# Side-chain chemistry at a binder's interface with a mussel C-type lectin domain

An exposed helix poses an awkward chemical problem: a partner must cover its nonpolar side chains without depriving the neighboring polar groups of hydrogen bonds. Here such a helix and its flanking loops formed the site for a 90-residue minibinder against a C-type lectin domain-containing protein from Mytilus. All structures and binding outcomes were computed rather than measured.

Target sequence: MYKIFLVLSILTTVAEARCHTDWVVWRNTCFLFSTVQETWINAELHCRALHAALLEISDAETNTFVKDHLKSRDGVTNTVYFIGATDIAKEGDWEWNGSKTLLDFTDWGSGQPDHLNHTENCLALQGHTGGFQWHDYPCQGRHRFICAAER

Starting binder: GFSKWFYLRLNSYFDFVIDLSKKSSPSTQKEVEKLINKAIKLLGEGEVEKSIKELIKALLYLIENPKNEEDREFYRRVLSVIIEVILEEV

Modelled complex:
């Protein structure tokens, strides 16, 4: 009995330690930096279909890793990546969609969020000369996106 | 009734499924577009349940006609997520 539980525990641990091919591993997280572009809703669907969720960033260390990775990949190009927050449920109240928690740590770019047009807004990392700081974007725009899954 | 968020999701999913079909054979793409166009029309007429059925038929058609097993598995998961969204709304 105990030998069977130990073997099952080891097999489960090994399976949980792997990331999908071509995903980036950092700490206990696997990241997909998409090359396809989707609306925010379809990016969420895409991540969920890969057993992941749109990325939630709750601390400076994760934020720094993500920004540094994107800079090494895309440089200073004007590339935009959706991540997992919106203020759709209540305008001005930004919430992480997966965890259903309000944002605490933030990295808003200068003057962001700007609430232009009172359209439904979604959180994105903007690869402009500021280095992937946080901006609000129309959720209906098509952009790249970042999925995350725990190992 | 159905929430505003649910209508936004359905409309977004129609586009997603059409985009998926573009990587399929021409005959598969044509059938999926036919089913999705019907779903769009039904939604505009207020026939939400019938619209959902046509969306599901389109995904089932993709699952039955994939280029490879990786695509089939992805389509199955897309369908699973969409069903979860529907069940949460009902």
């Amino acid at each position: 009995m105990y030998k069977i539980f130990l073997v099952l525990s080891i097999l489960t641990t090994v399976a949980e330690a792997r990331c999908h091919t071509d995903w980036v591993v950092w700490r206990n997280t696997c990241f997909l930096f998409s090359t396809v572009q989707e609306t925010w809703i379809n990016a969420e669907l895409h991540c969920r279909a890969l057993h992941a969720a749109l990325l939630e960033i709750s601390d400076a260390e994760t934020n720094t890793f993500v920004k540094d990775h994107l800079k090494s990949r895309d440089g200073v190009t004007n590339t935009v990546y959706f991540i997992g927050a919106t203020d759709i449920a209540k305008e001005g109240d930004w919430e992480w969609n997966g965890s259903k928690t309000l944002l605490d740590f933030t990295d808003w770019g200068s003057g962001q969020p700007d609430h232009l047009n009172h359209t439904e807004n979604c959180l994105a990392l903007q690869g402009h000369t500021g280095g992937f700081q946080w901006h609000d974007y129309p959720c209906q725009g098509r952009h790249r996106f970042i999925c995350a899954a725990e190992r | 009734g159905f929430s505003k968020w649910f209508y936004l999701r359905l409309n977004s999913y129609f586009d997603f499924v059409i985009d998926l079909s573009k990587k399929s054979s021409p005959s598969t793409q044509k059938e999926v577009e036919k089913l999705i166009n019907k779903a769009i029309k039904l939604l505009g007429e207020g026939e939400v349940e019938k619209s959902i059925k046509e969306l599901i038929k389109a995904l089932l058609y993709l699952i039955e006609n994939p280029k490879n097993e990786e695509d089939r598995e992805f389509y199955r998961r897309v369908l699973s997520v969409i069903i979860e969204v529907i069940l949460e709304e009902v």

The target helix presented nonpolar I41, L45, A49 and L50 among polar N42, E44, H46 and R48, and the binder faced it with helices 1 and 4. Each variant was made from, and compared with, the best design so far, termed the reference. All replacements were in the binder.

## 1. K4R+S12T

For K4R+S12T, predicted binding was much lower. Binder S12 had hydrogen-bonded through its side chain to target T39 and N42. Threonine kept only the backbone bond to N42 and the packing on target I41, which binder L8 now also touched. R4 lost a glancing contact with target E120. Threonine's branching may have fitted poorly, but neither replacement was isolated, and the starting design remained the reference.

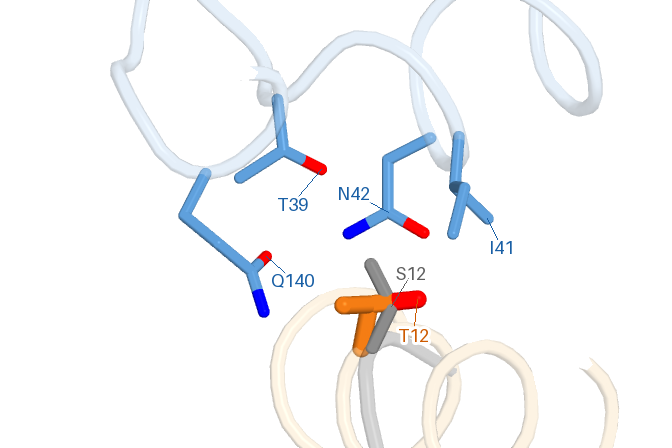
S12T beside target T39, I41, N42 and Q140, with the old side chain in gray, the new in orange and target residues in blue. The close-ups each come from a single predicted structure, whose polar contacts are dashed; the text follows the consensus of the predictions, so the two can differ.

## 2. R9Q+D19N

The predicted effect of R9Q+D19N was an improvement. Binder Q9 still lay against target I41 but gave up the salt bridge to target E44. Neutralizing binder D19 removed both a salt bridge with target R142 and a like-charge approach to target E38, and relief of that repulsion may have helped. Binder R77 lost its hydrogen bond to target H51. The S12 side-chain bonds also disappeared, so their loss alone could hardly explain variant 1. This variant became the reference.

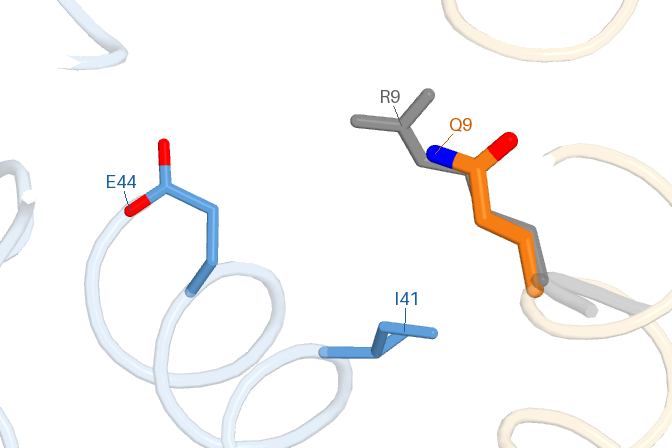
R9Q with target I41 and E44.

## 3. S12N

With S12N present, the binder's modelled hold tightened. Asparagine preserved serine's backbone bond to target N42 and packing on I41, while its longer amide side chain hydrogen-bonded to target T39 and Q140. Binder L8 settled against target I41 and Q140, and binder R77 regained its bond to target H51. An amide both donates and accepts hydrogen bonds, which plausibly suited these polar loop residues. S12N was carried forward.

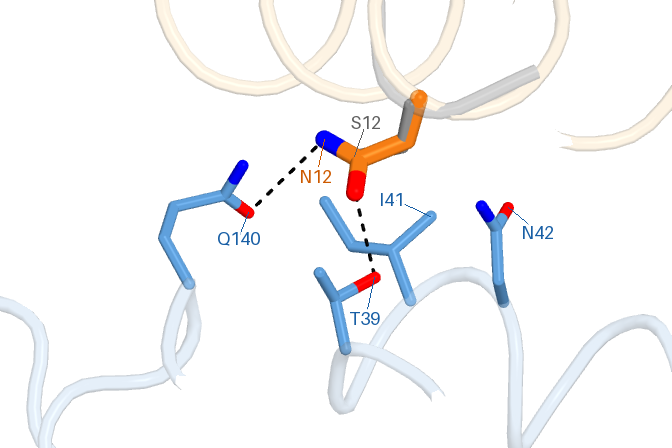
S12N with target T39, I41, N42 and Q140.

## 4. N12H+F16H

After N12H+F16H, the binder was predicted to hold far more loosely than the reference. Binder H12 kept the hydrogen bond to target T39 but merely rested against Q140, with which binder L8 lost contact. Binder F16 had covered target E38, N42, L45 and H46, whereas the smaller, more polar histidine reached only N42 and L45. Either loss could have mattered, and the pair was discarded.

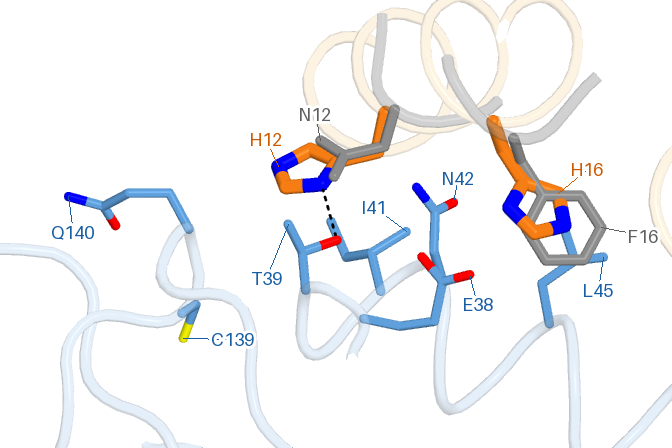
N12H+F16H among target E38, T39, I41, N42, L45, C139 and Q140.

## 5. F16N+F74P

The computed verdict on F16N+F74P was strongly unfavorable. No reliable complex emerged, so the new contacts were unknown. The variant removed the binder ring covering target N42 and L45 together with the one lying on target A49 and L50. Proline, which lacks a backbone amide hydrogen, may also have disturbed binder helix 4.

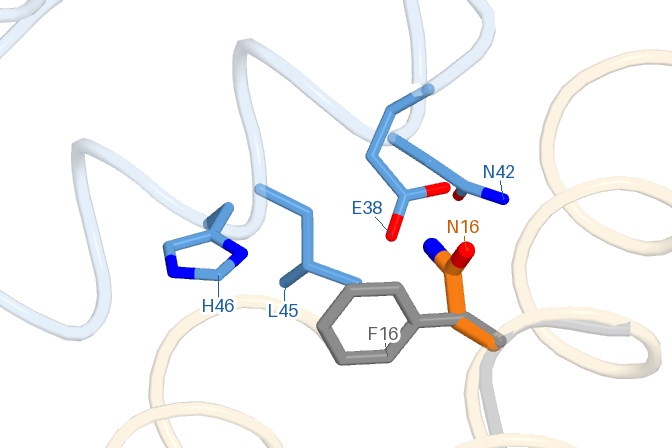
F16N, superimposed on the earlier design's pose, with target E38, N42, L45 and H46.

## 6. E64K+S80E

For E64K+S80E, predicted binding was higher. Neither binder position, in helices 3 and 4 respectively, touched the target consistently before or after, and binder R77 lost its hydrogen bond to target H51. The contacts therefore did not explain the gain, although an effect on the binder's own fold was conceivable. Both replacements entered the reference.

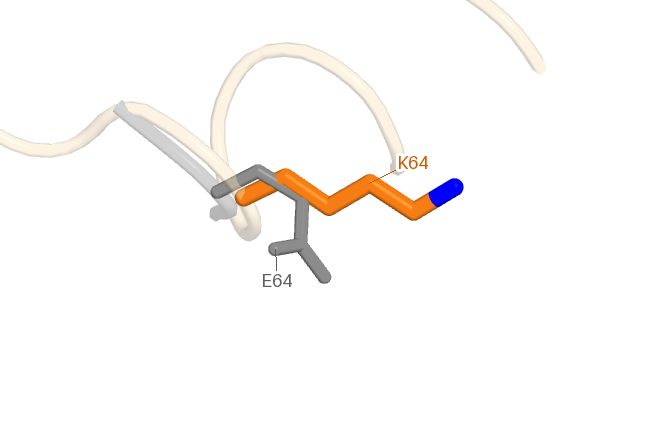
E64K, with no target residue near enough to be drawn.

## 7. V81D+V90A

V81D+V90A brought a large reduction in predicted binding. Binder position 81 lay against target L45 and R48 as either valine or aspartate, and the new carboxylate formed no salt bridge with that arginine. Pressing a charge against leucine probably carried a desolvation cost. The terminal position 90 stayed clear of the target, making V81D the likelier cause, and the reference stood.

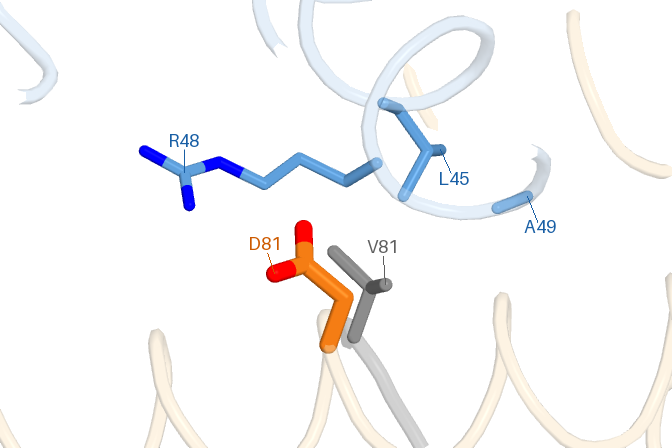
V81D with target L45, R48 and A49.

## 8. F74V+E84D

With F74V+E84D present, the modelled hold was essentially unchanged. Binder V74 no longer reached target A49 and L50, while the shorter D84 maintained the salt bridge to target R48. The phenylalanine's packing thus appeared dispensable, at least in this combination. The pair was not adopted.

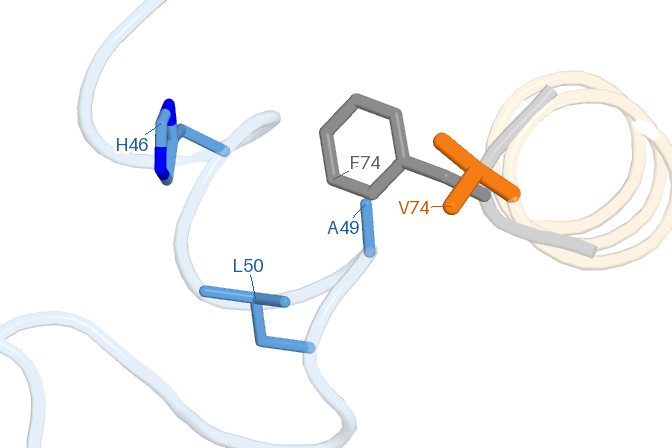
F74V with target H46, A49 and L50.

## 9. L8F+Q9N

After L8F+Q9N, the binder was expected to hold more loosely than the reference. Binder F8 retained leucine's contacts with target I41 and Q140 and extended to target E120, while the shortened N9 still touched I41. The contacts offered no clear explanation, though they showed that a wider footprint need not be a better one.

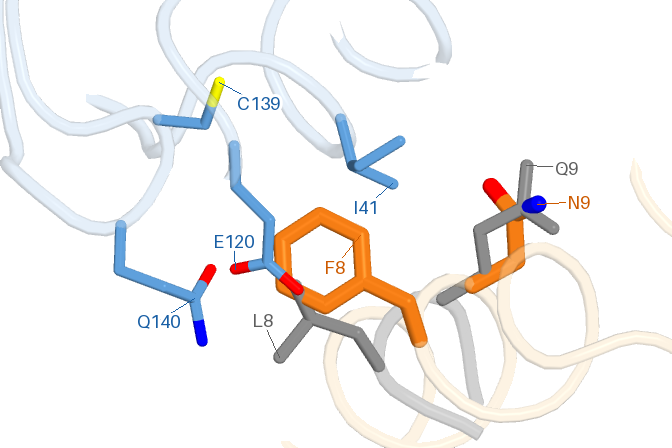
L8F+Q9N with target I41, E120, C139 and Q140.

## 10. Y13G+E84R

The computed verdict on Y13G+E84R was heavily unfavorable, and the binder could not be placed with confidence. Glycine removed the ring that had spanned target I41 and L45, and may have destabilized binder helix 1. Arginine replaced the acidic partner of target R48 with a like charge. Either change could have been responsible.

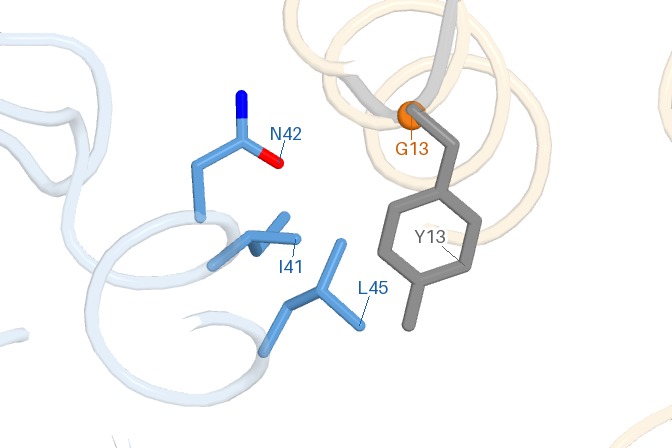
Y13G, overlaid on the earlier design's pose, with target I41, N42 and L45.

## 11. W5K

For W5K, predicted binding was lower. The binder's tryptophan had rested on a nonpolar patch formed by target W40, I41, I88 and C139. Lysine abandoned this patch and lay near the like charge of target K100, while binder L8 lost touch with target Q140. This single replacement showed that tryptophan was preferred, probably for its broad hydrophobic face, and W5 was retained.

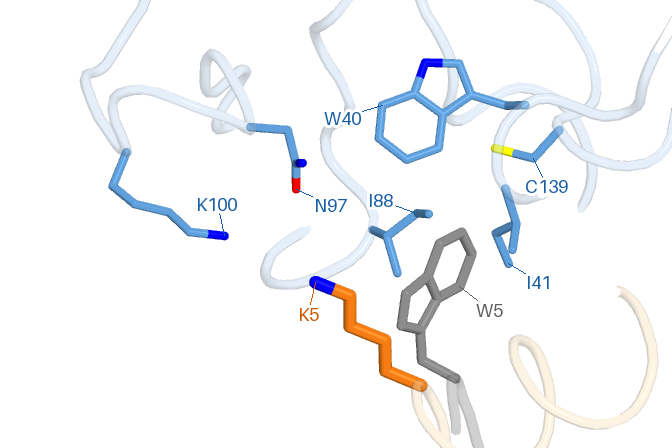
W5K with target W40, I41, I88, N97, K100 and C139.

## 12. F74N+R77A

The predicted effect of F74N+R77A was a severe reduction, with no dependable binding geometry. Binder F74 had covered target A49 and L50, and binder R77 had lain against target A49 and H51 while hydrogen-bonding to the R48 backbone. Since valine had been tolerated at 74, the cause may have been polarity there, the truncation at 77, or the loss of both grips on this end of the target helix.

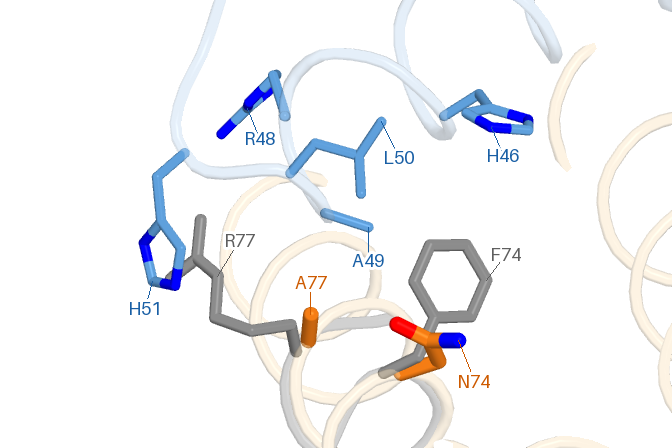
F74N+R77A, placed on the earlier design's pose, with target H46, R48, A49, L50 and H51.

## 13. F2Y+R77N

With F2Y+R77N present, the modelled hold stayed about the same. Binder position 2, in a loop, made no lasting target contact with either ring. Binder N77 exchanged arginine's bond to the target R48 backbone for bonds to the A49 backbone and H51, and still packed against A49. These new bonds apparently compensated, and the reference was kept.

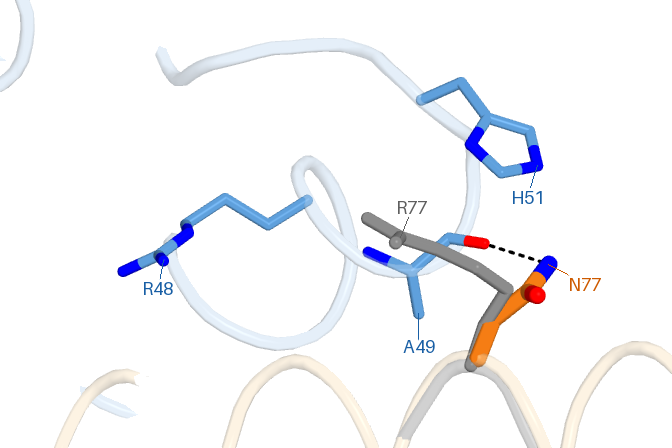
R77N with target R48, A49 and H51.

## 14. V78M+V81L

After V78M+V81L, the binder was predicted to hold much more loosely than the reference, and its position became uncertain. Both binder valines had sat against target L45, with V81 also touching R48. The replacements were nonpolar but longer, which suggested that one or both overcrowded a closely fitted contact.

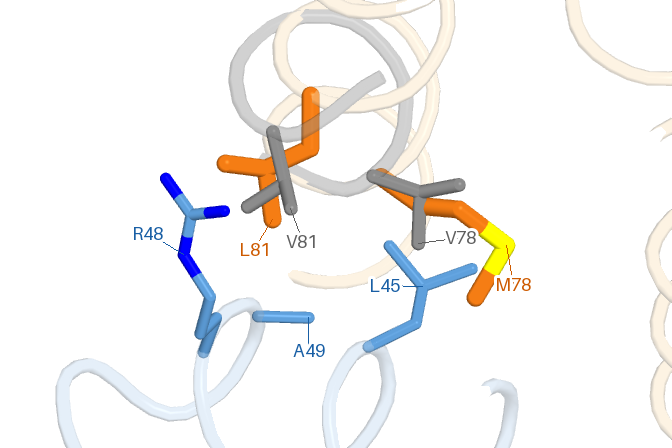
V78M+V81L with target L45, R48 and A49.

## 15. L8Q+F16R

The computed verdict on L8Q+F16R was markedly unfavorable, and no trustworthy complex was obtained. Binder L8 had packed against target I41 and Q140, and binder F16 against target E38, N42 and L45. Arginine might in principle have paired with E38, but exchanging both hydrophobic side chains for polar ones probably cost too much nonpolar cover.

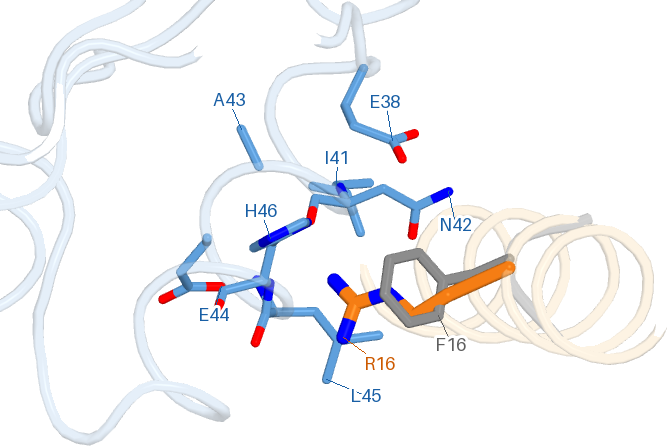
F16R, mapped onto the earlier design's pose, with target E38, N42, L45, H46 and their neighbors.

## 16. R77N

For R77N alone, predicted binding was steady. As in variant 13, the binder's asparagine packed on target A49 and hydrogen-bonded to its backbone and to target H51, replacing arginine's bond to the R48 backbone. Positive charge was evidently unnecessary here, and hydrogen bonding may have been what mattered. R77 remained in the reference.

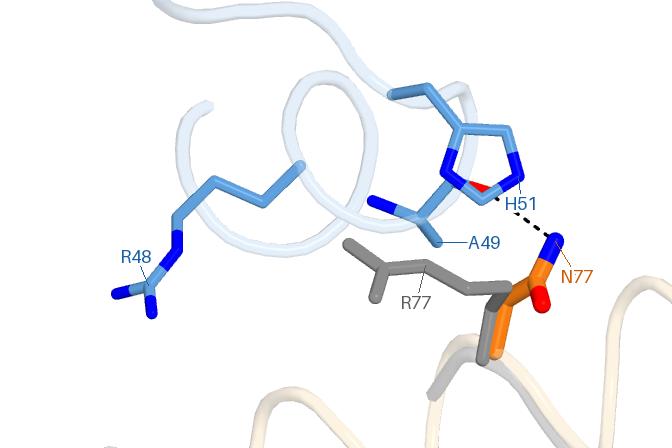
R77N with target R48, A49 and H51.

## 17. L8F+F16L

L8F+F16L caused a large reduction in predicted binding. Binder L16 touched target N42 and L45 but no longer E38, while binder F8 added target C139 to its contacts with I41 and Q140. Binder E88 gained a salt bridge to target R48 as R77 lost its bond to that residue's backbone. Hydrophobicity alone may have been insufficient at 16, although L8F, also present in the weaker variant 9, could have contributed.

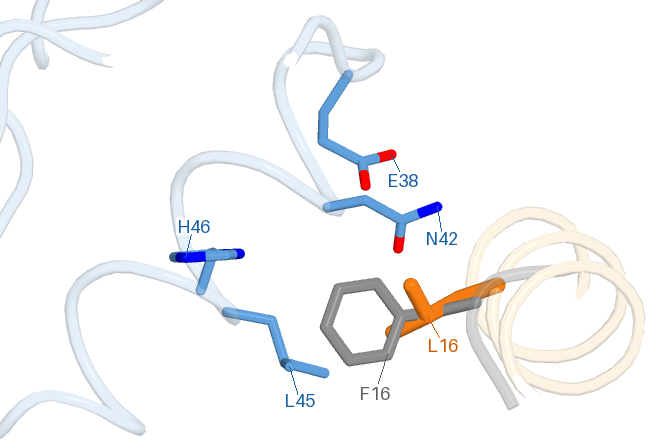
F16L with target E38, N42, L45 and H46.

## 18. N12F+I82T

With N12F+I82T present, the modelled hold loosened greatly. Binder F12 lay against target T39, I41 and Q140 and kept the backbone bond to N42, but its ring could not reproduce the amide's hydrogen bonds. Binder L8 lost contact with target Q140, and the smaller, polar T82 withdrew from target L45. Polar and nonpolar interactions were lost together, so their shares could not be separated.

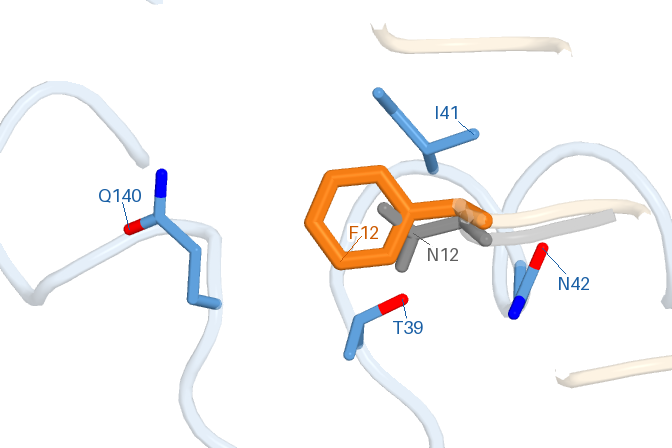
N12F with target T39, I41, N42 and Q140.

## The resulting design and the preferences of the site

The best design was variant 6, which combined R9Q+S12N+D19N+E64K+S80E. Its interface was modelled with confidence, and its predicted binding was far better than that of the starting binder.

Final binder: GFSKWFYLQLNNYFDFVINLSKKSSPSTQKEVEKLINKAIKLLGEGEVEKSIKELIKALLYLIKNPKNEEDREFYRRVLEVIIEVILEEV

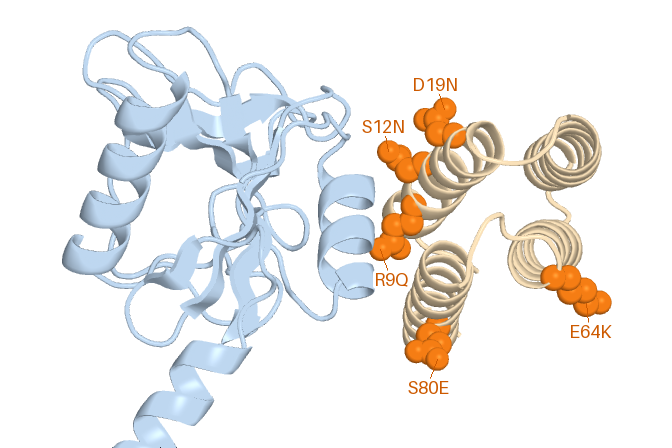
The final complex, with the target in pale blue, the binder in pale orange and the side chains that differ from the start as orange spheres.

The predictions favored a well-fitted nonpolar cover over target I41 and L45. On binder helix 1, this meant tryptophan at 5 for the patch around target W40 and I88, leucine at 8, and aromatic rings at 13 and 16. On helix 4, it meant compact valines at 78 and 81 and isoleucine at 82. Of these, only W5 was tested alone, although every variant that replaced F16 fared much worse.

Around this cover, the predictions favored asparagine at binder position 12, bridging target T39 and Q140, and an acid at 84 opposite target R48. Position 77 accepted either arginine or asparagine as a hydrogen-bonding partner, 74 tolerated valine, and neutral amides at 9 and 19 were jointly preferred to the original charges. The changes to avoid, judged mostly from paired replacements, were charges on the nonpolar patches, extra bulk at 8, 78 and 81, branched or ring-bearing side chains at 12, and glycine or proline within the contacting helices.